The target is a DUF3846 domain-containing protein from an unclassified Caudoviricetes virus: MKGVVVTTNHEVRVEDFSDPLYKTVGSAVGGYIEHVHPMRLARPLCMIVNEEGRLLDLPLNHIGSFFYGTDQHGEPIVGNIVVMKDGYRNGEPDIVGLDDSEVERVKYTISTLMSMMNLQPKGDNT

The starting binder is a nanobody: EVQLVESGGGLVQAGGSLRLSCVASGITLSDFGMAWYRQPPGNERDWVATIWLDTPYYADSVKGRFTVSRDNAKNTLYLQMNSLEPEDTATYYCWDSFRNIWGQGTLVTVSS

Structure prediction before any mutation:
């Protein structure tokens, strides 16, 4: 299942997550996962964050905080985030992956937002 | 100055159709997601449909009956509602997810 990871260093990458998602997505966010529906990310899109991010003192995620509505006031999103989709698995509500066109649309949306916020990736691999 | 204004609601018989419009003023419709929500009498607001970069998404309860679309030249979001059921009775709201702006709503009443 594909998701779009946005790091605290403003890097955007596509990852293919296998089951169980609490392990594979958990690895991307750095711990236990929390499934949220942020105010600036329309359904069916959803966002997955580190459930214990503030306890772990993780760095601020500007994109995640914007989606959540806490980029200026309130409790910001910290740590890496993953954008995925609400759907059904085996007839039950669940997190599902993005298809290839959805991935490109999410990437375009985030890239546009980063440009508007003057955020630059820190992809330094010296 | 910046607002979303819904129209096209009214009384319709079951099996009928309505087309709702949402006109944006003071802003251009968002590419990050424009959505329709509805609030049935005495209930919470429920998601109906989203259009995101011209791709539509639907709640299961309306899939195949409702169509969301946008006309960028008219700065207008549409919801075409077909095969209406009494359970579709609600106030329908337009939402700009990027700006977190809601319209005032338009009432749809579906009689049996």
């Amino acid at each position: 299942m594909k998701g779009v990871v946005v790091t605290t260093n403003h890097e955007v990458r596509v990852e293919d997550f296998s089951d169980p998602l609490y392990k594979t997505v958990g690895s991307a966010v750095g711990g236990y996962i929390e499934h949220v529906h942020p105010m600036r990310l329309a359904r069916p899109l959803c966002m997955i964050v580190n459930e214990e991010g503030r306890l772990l003192d993780l760095p601020l995620n500007h994109i995640g905080s914007f989606f959540y509505g806490t980029d200026q006031h309130g409790e910001p999103i910290v740590g890496n985030i993953v954008v995925m989709k609400d759907g059904y698995r085996n007839g039950e509500p669940d997190i599902v992956g993005l298809d290839d066109s959805e991935v490109e649309r999410v990437k375009y949306t985030i890239s546009t937002l980063m440009s508007m916020m003057n955020l630059q990736p820190k992809g330094d691999n010296t | 100055e910046v607002q979303l204004v819904e129209s096209g609601g009214g009384l319709v018989q079951a099996g009928g159709s309505l087309r709702l419009s949402c006109v944006a003023s003071g802003i251009t419709l968002s590419d990050f997601g424009m959505a329709w929500y509805r609030q049935p009498p005495g209930n919470e607001r429920d998601w109906v449909a989203t259009i995101w970069l011209d791709t539509p998404y639907y709640a299961d309860s309306v899939k195949g009956r409702f169509t969301v679309s946008r006309d960028n030249a008219k700065n207008t979001l549409y919801l075409q509602m077909n095969s209406l059921e009494p359970e579709d009775t609600a106030t329908y709201y337009c939402w700009d997810s990027f700006r977190n702006i809601w319209g005032q709503g338009t009432l749809v009443t579906v009689s049996s």

Residues are numbered sequentially along each chain, not by an antibody scheme. All structures and effects here are computed, and none comes from experiment.

The site combines a target loop, running from Met39 through Pro44 into Leu45, with a helical face from Glu102 to Leu113 and the nearby Phe66. The binder's CDR2 bridges loop and helix, its CDR1 rests Phe32 against the helix, and its CDR3 lies along the loop and reaches target Phe66. Each variant is compared with its parent, the best design up to that point.

## Variant 1: T50Y+W52F+S97R

Binder Thr50 hydrogen-bonds to the backbone of target Arg43, Trp52 lies against target Leu45, Glu102, Arg105 and Val106, and Ser97 touches target Ala42. Swap in T50Y+W52F+S97R and the predicted binding ends up much weaker. No reliable pose emerges. Two small residues facing the loop have become large, so crowding is plausible, but no single edit can be blamed.

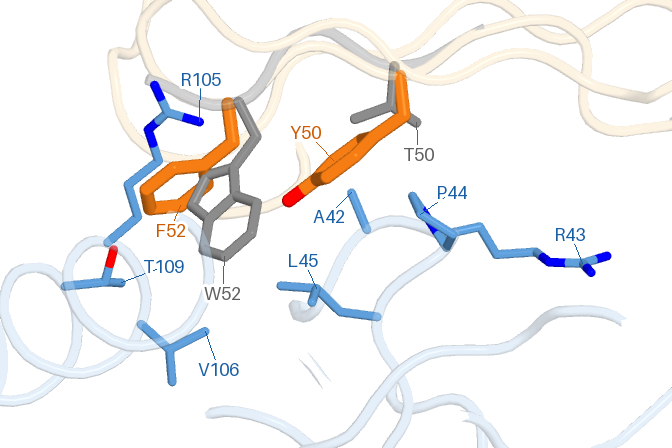
W52F and T50Y laid onto the parent's pose near target Arg43, Leu45 and Arg105, with old side chains gray, new ones orange and target residues blue. Dashes in these pictures mark polar contacts in a single prediction; only those that persist from model to model count as bonds in the text.

## Variant 2: T50Y+W52R+F98E

Binder Thr50 and Trp52 change again, now with Phe98, whose ring meets target Phe66 and Leu113 while its backbone bonds to target Arg40. Where T50Y+W52R+F98E is made, predicted affinity falls steeply. The binder cannot be placed with confidence. Putting charges into two largely nonpolar contacts is probably costly, though the tyrosine may also contribute.

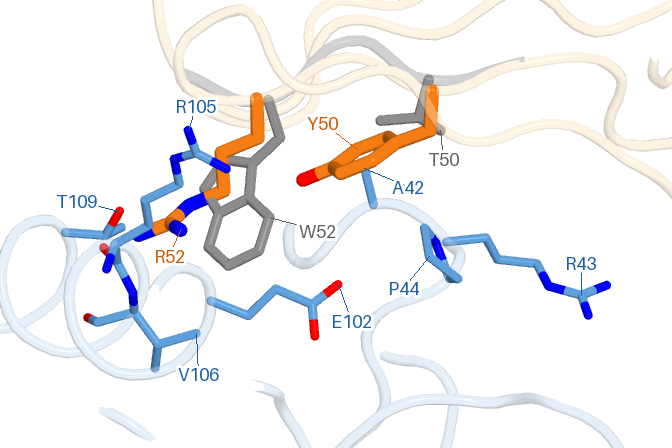
W52R and T50Y laid onto the parent's pose near target Arg43, Glu102 and Arg105.

## Variant 3: Y57W

Binder Tyr57 rests on target Pro44 and Glu102 and hydrogen-bonds to the latter. The Y57W change greatly decreases the binder's computed affinity. There is no dependable pose to inspect, but tryptophan is bulkier and lacks the hydroxyl, so it probably cannot reproduce that bond.

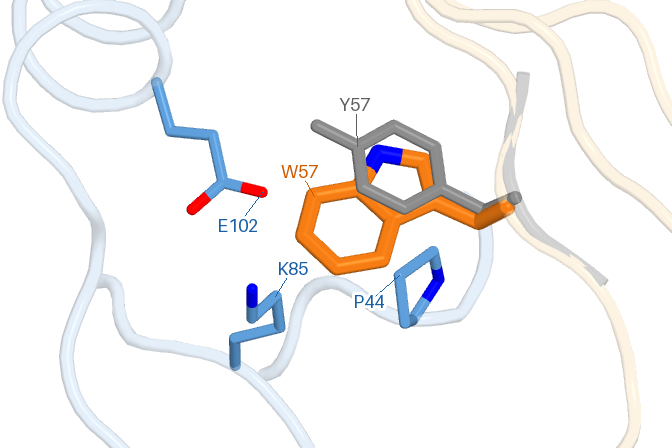
Y57W laid onto the parent's pose beside target Pro44, Lys85 and Glu102.

## Variant 4: T28D+D31L+S97T

Binder Thr28 and Asp31, in CDR1, have no consistent contact with the target, while Ser97 in CDR3 sits against target Ala42. Checked computationally, T28D+D31L+S97T looks like a downgrade. The pose is uncertain. Threonine's extra methyl might crowd the target loop, or the other edits might reshape CDR1, and this variant cannot separate the two.

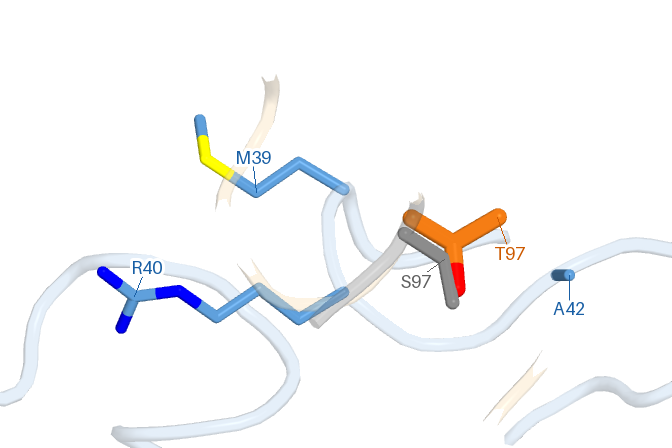
S97T laid onto the parent's pose near target Met39, Arg40 and Ala42.

## Variant 5: G33N

Binder Gly33, in CDR1, only grazes target Ala42. The G33N variant loses predicted affinity, and no convincing complex forms in the model. There may be little room for a side chain here, or CDR1 may need glycine's backbone freedom.

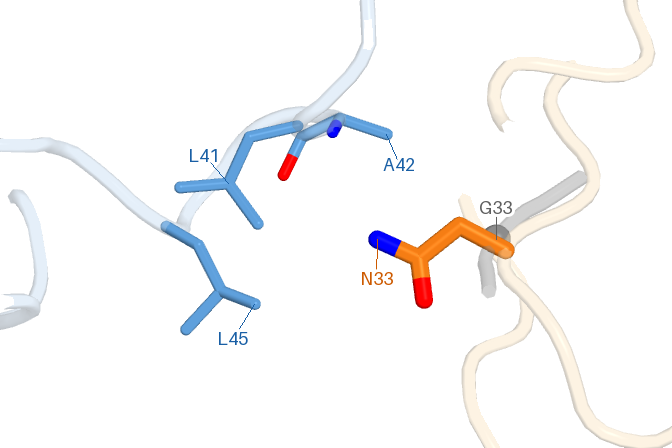
G33N beside target Leu41, Ala42 and Leu45.

## Variant 6: Y57F

Y57F is worth a look because it keeps the binder ring that lies on target Pro44 and removes only the hydroxyl that bonds to target Glu102. It severely impairs predicted binding. The pose is unresolved, but so large a loss from one atom suggests that the hydrogen bond matters.

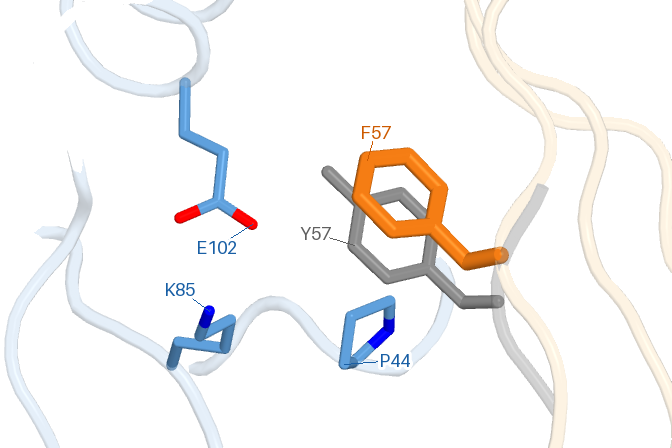
Y57F with target Pro44, Lys85 and Glu102.

## Variant 7: F98I

Binder Phe98, in CDR3, covers the nonpolar patch at target Phe66 and Leu113. Swap in F98I and the nanobody is expected to be a weaker binder. Isoleucine is still hydrophobic but shorter, and may fill the patch less well in this parent, although there is no trustworthy pose to confirm it.

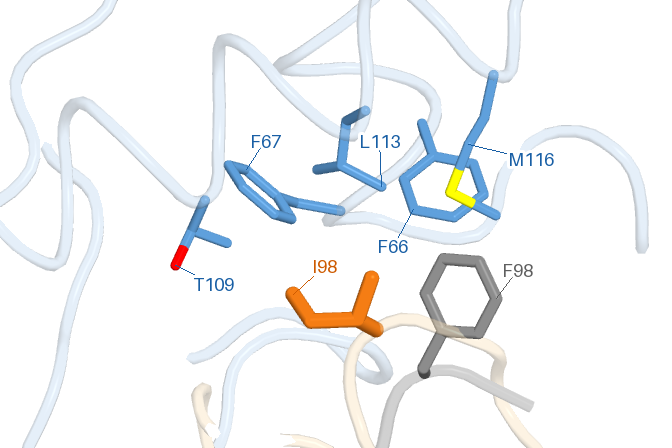
F98I near target Phe66, Phe67, Leu113 and Met116.

## Variant 8: W95Y

Binder Trp95, in CDR3, leans on target Met39 and Ala42. Where W95Y is made, predicted affinity climbs sharply, and this variant becomes the parent.

Tyr95 hydrogen-bonds to the backbone of target Met39, and binder Tyr57 picks up a bond to target Arg105. The likely advantage is that a smaller ring with a hydroxyl at its tip can satisfy an exposed backbone group on the loop, adding a directional contact where tryptophan offered only packing.

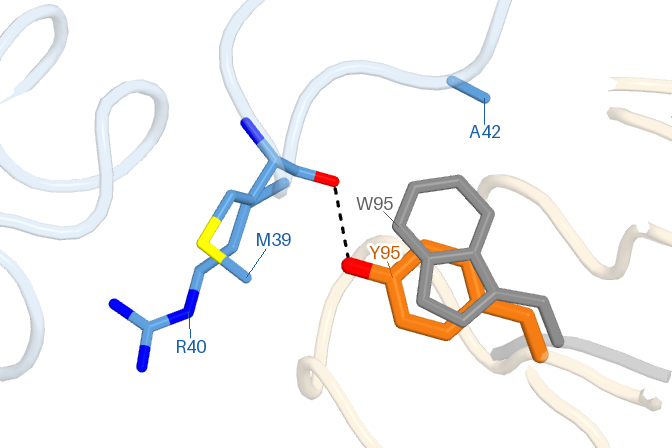
W95Y beside target Met39, Arg40 and Ala42.

## Variant 9: Y57E

In the new parent, binder Tyr57 lies on target Pro44 and bonds to both Glu102 and Arg105 on the target helix. The Y57E change decreases modelled affinity. Glutamate still touches Pro44, but it makes neither bond and brings its negative charge close to Glu102. Lost bonds and repulsion probably both count.

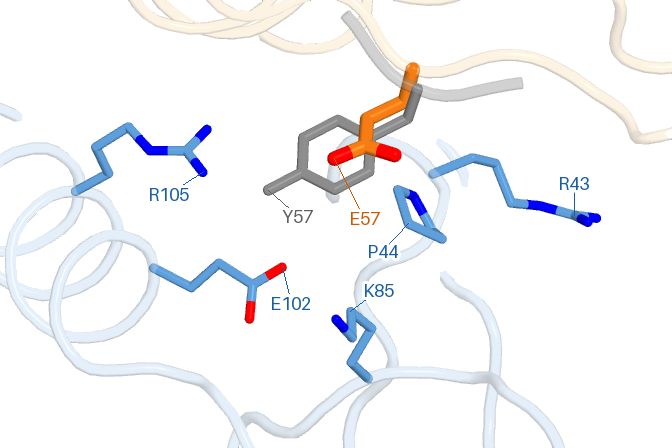
Y57E among target Pro44, Glu102 and Arg105.

## Variant 10: G33L

Binder Gly33 still has only a glancing contact with target Ala42. Checked computationally, G33L looks like a major downgrade.

Leucine reaches target Ala42 and Leu45, and binder Ser97 trades its packing on Ala42 for bonds to the target backbone from Arg40 to Ala42. Meanwhile binder Phe98 loses target Leu113 and Met116. The added bulk seems to shift CDR3 away from the hydrophobic patch, at a cost the new contacts do not repay.

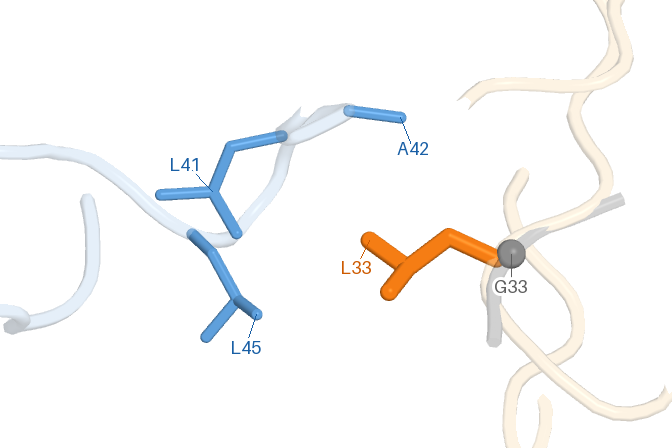
G33L beside target Leu41, Ala42 and Leu45.

## Variant 11: T55L

Binder Thr55, in CDR2, sits against target Arg105. The T55L variant loses a great deal of predicted affinity. Leucine contacts target Glu102 and Arg105, but binder Tyr57 loses its bond to Arg105, and binder Asp60 no longer rests on target Tyr88. Leucine's shape may disturb its neighbours around this charged part of the helix.

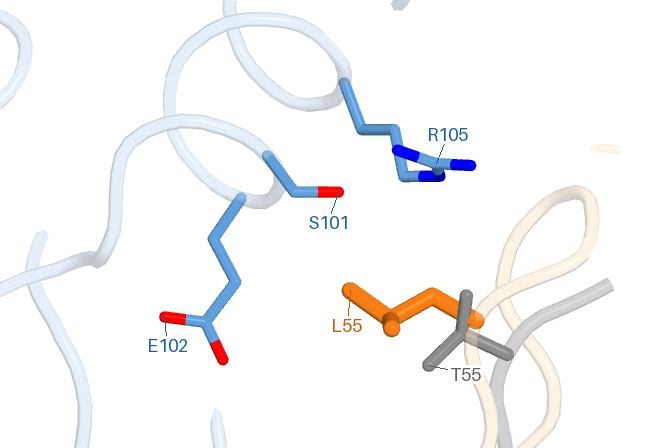
T55L near target Ser101, Glu102 and Arg105.

## Variant 12: Y57F

This edit returns in the parent carrying Tyr95, where binder Tyr57 bonds to target Glu102 and Arg105. Y57F strongly impairs computed binding and again leaves the pose undefined. Taken with the tryptophan and glutamate results, this suggests that the position needs ring and hydroxyl together.

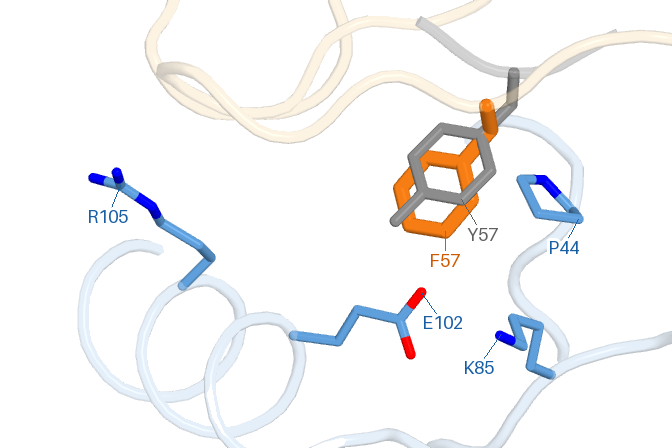
Y57F with target Pro44, Glu102 and Arg105.

## Variant 13: W52F+L53F+F98I

Binder Trp52 lies on target Leu45, Arg105 and Val106 and, in this parent, bonds to target Thr109. Binder Leu53 touches target Arg105 and Tyr108, and binder Phe98 covers target Phe66, Leu113 and Met116. Swap in W52F+L53F+F98I and the predicted binding ends up much stronger. All three edits are carried forward.

Phe52 and Phe53 keep their predecessors' packing partners, without the Thr109 bond, and Ile98 keeps Phe66 and Leu113. Target Arg105 gains a salt bridge to binder Asp54, giving up its bond to binder Tyr57 and its packing with binder Thr55. The new rings may seat CDR2 better around that arginine. F98I alone was unfavorable earlier, so either its effect depends on context or the other edits outweigh it.

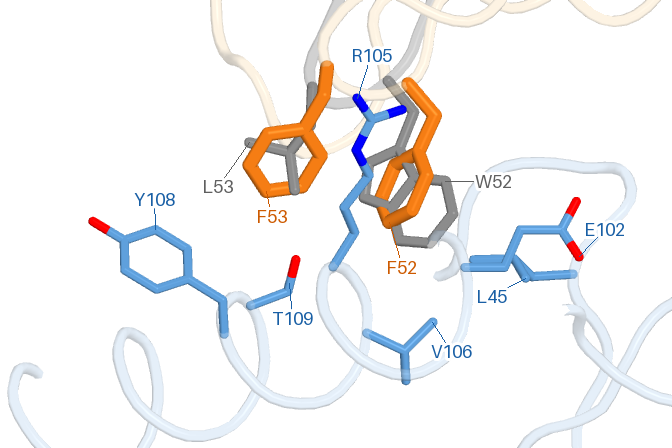
W52F and L53F against target Leu45, Arg105, Val106 and Tyr108.

## Variant 14: F52W

This edit restores tryptophan where binder Phe52 meets target Leu45, Arg105 and Val106. Where F52W is made, predicted affinity drops. Tryptophan touches the same residues, so the contacts do not explain the difference. The reversal does isolate position 52, however: phenylalanine is preferred in this parent, perhaps because the smaller ring fits more easily.

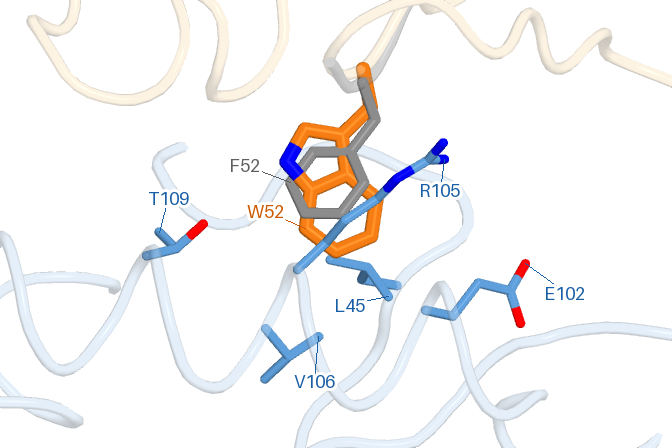
F52W against target Leu45, Arg105 and Val106.

## Variant 15: T55I

Binder Thr55 now hydrogen-bonds to target Arg105. The T55I change leaves expected affinity about the same, and the parent is retained. Isoleucine replaces the bond with packing against target Glu102 and Arg105, apparently an even trade. It branches at the beta carbon as threonine does, which may be why it fares better than leucine, though the parents also differ.

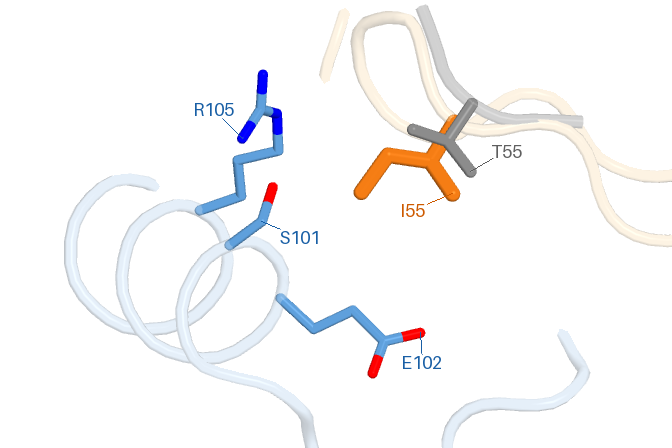
T55I near target Ser101, Glu102 and Arg105.

## Variant 16: G33P+I98M+N100D

Binder Gly33 skims target Ala42, Ile98 contacts target Phe66 and Leu113, and Asn100 lies against target Arg40. Checked computationally, G33P+I98M+N100D looks like a large downgrade.

Pro33 rests on Ala42, Met98 exchanges Phe66 for target Thr109, and Asp100 forms a salt bridge with Arg40. Elsewhere the binder loses the Asp54 salt bridge, the Tyr95 bond to the target backbone, and the contact of Phe52 with target Val106. Proline is a suspect, given the other replacements of Gly33, but these edits are not tested separately.

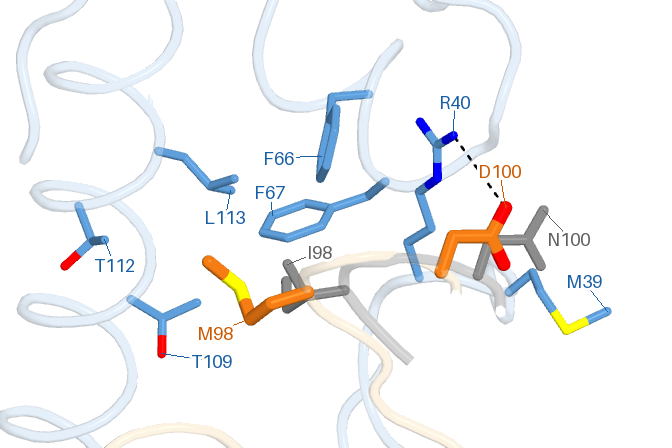
I98M and N100D near target Arg40, Phe66, Thr109 and Leu113.

## The resulting design

The best design is variant 13, which carries W52F+L53F+W95Y+F98I and is predicted to bind far better than the starting nanobody.

Its sequence is: EVQLVESGGGLVQAGGSLRLSCVASGITLSDFGMAWYRQPPGNERDWVATIFFDTPYYADSVKGRFTVSRDNAKNTLYLQMNSLEPEDTATYYCYDSIRNIWGQGTLVTVSS

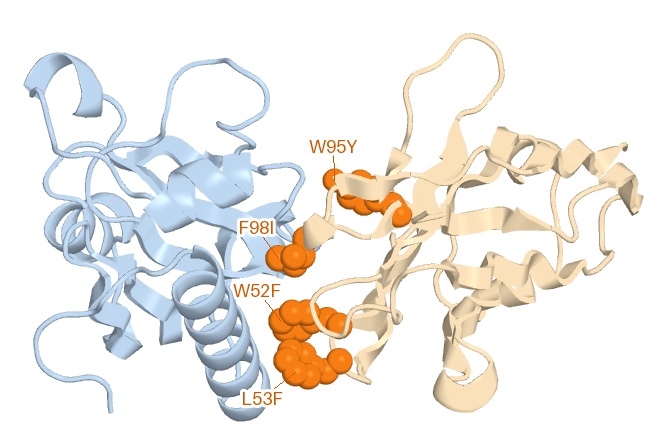
The whole final complex, with the target pale blue, the binder pale orange and side chains that differ from the start shown as orange spheres.

## What this target wants

On the target helix, the predictions favor aromatic packing around Arg105, with polar partners for the helix's charges. Binder position 52 does better with phenylalanine than tryptophan, while Phe53 and the Asp54 salt bridge belong to the best design without being tested alone. Binder Tyr57, with its ring on target Pro44 and its hydroxyl on target Glu102, outperforms every replacement tried. Position 55 accepts threonine or isoleucine.

On the target loop, they favor hydrogen bonds to the backbone, from binder Tyr95 and probably Thr50. The patch at target Phe66 and Leu113 appears to want a hydrophobic residue at binder position 98, although isoleucine is not shown to beat phenylalanine. Binder Phe32, Trp47 and Asp60 also sit in the interface but are never varied.

The predictions argue against a side chain at binder position 33, leucine at 55 and a negative charge at 57, and more tentatively against bulk at 50 and 97 or charge at 52 and 98. They also discourage adding a local contact, even a salt bridge, when established contacts elsewhere are lost in exchange.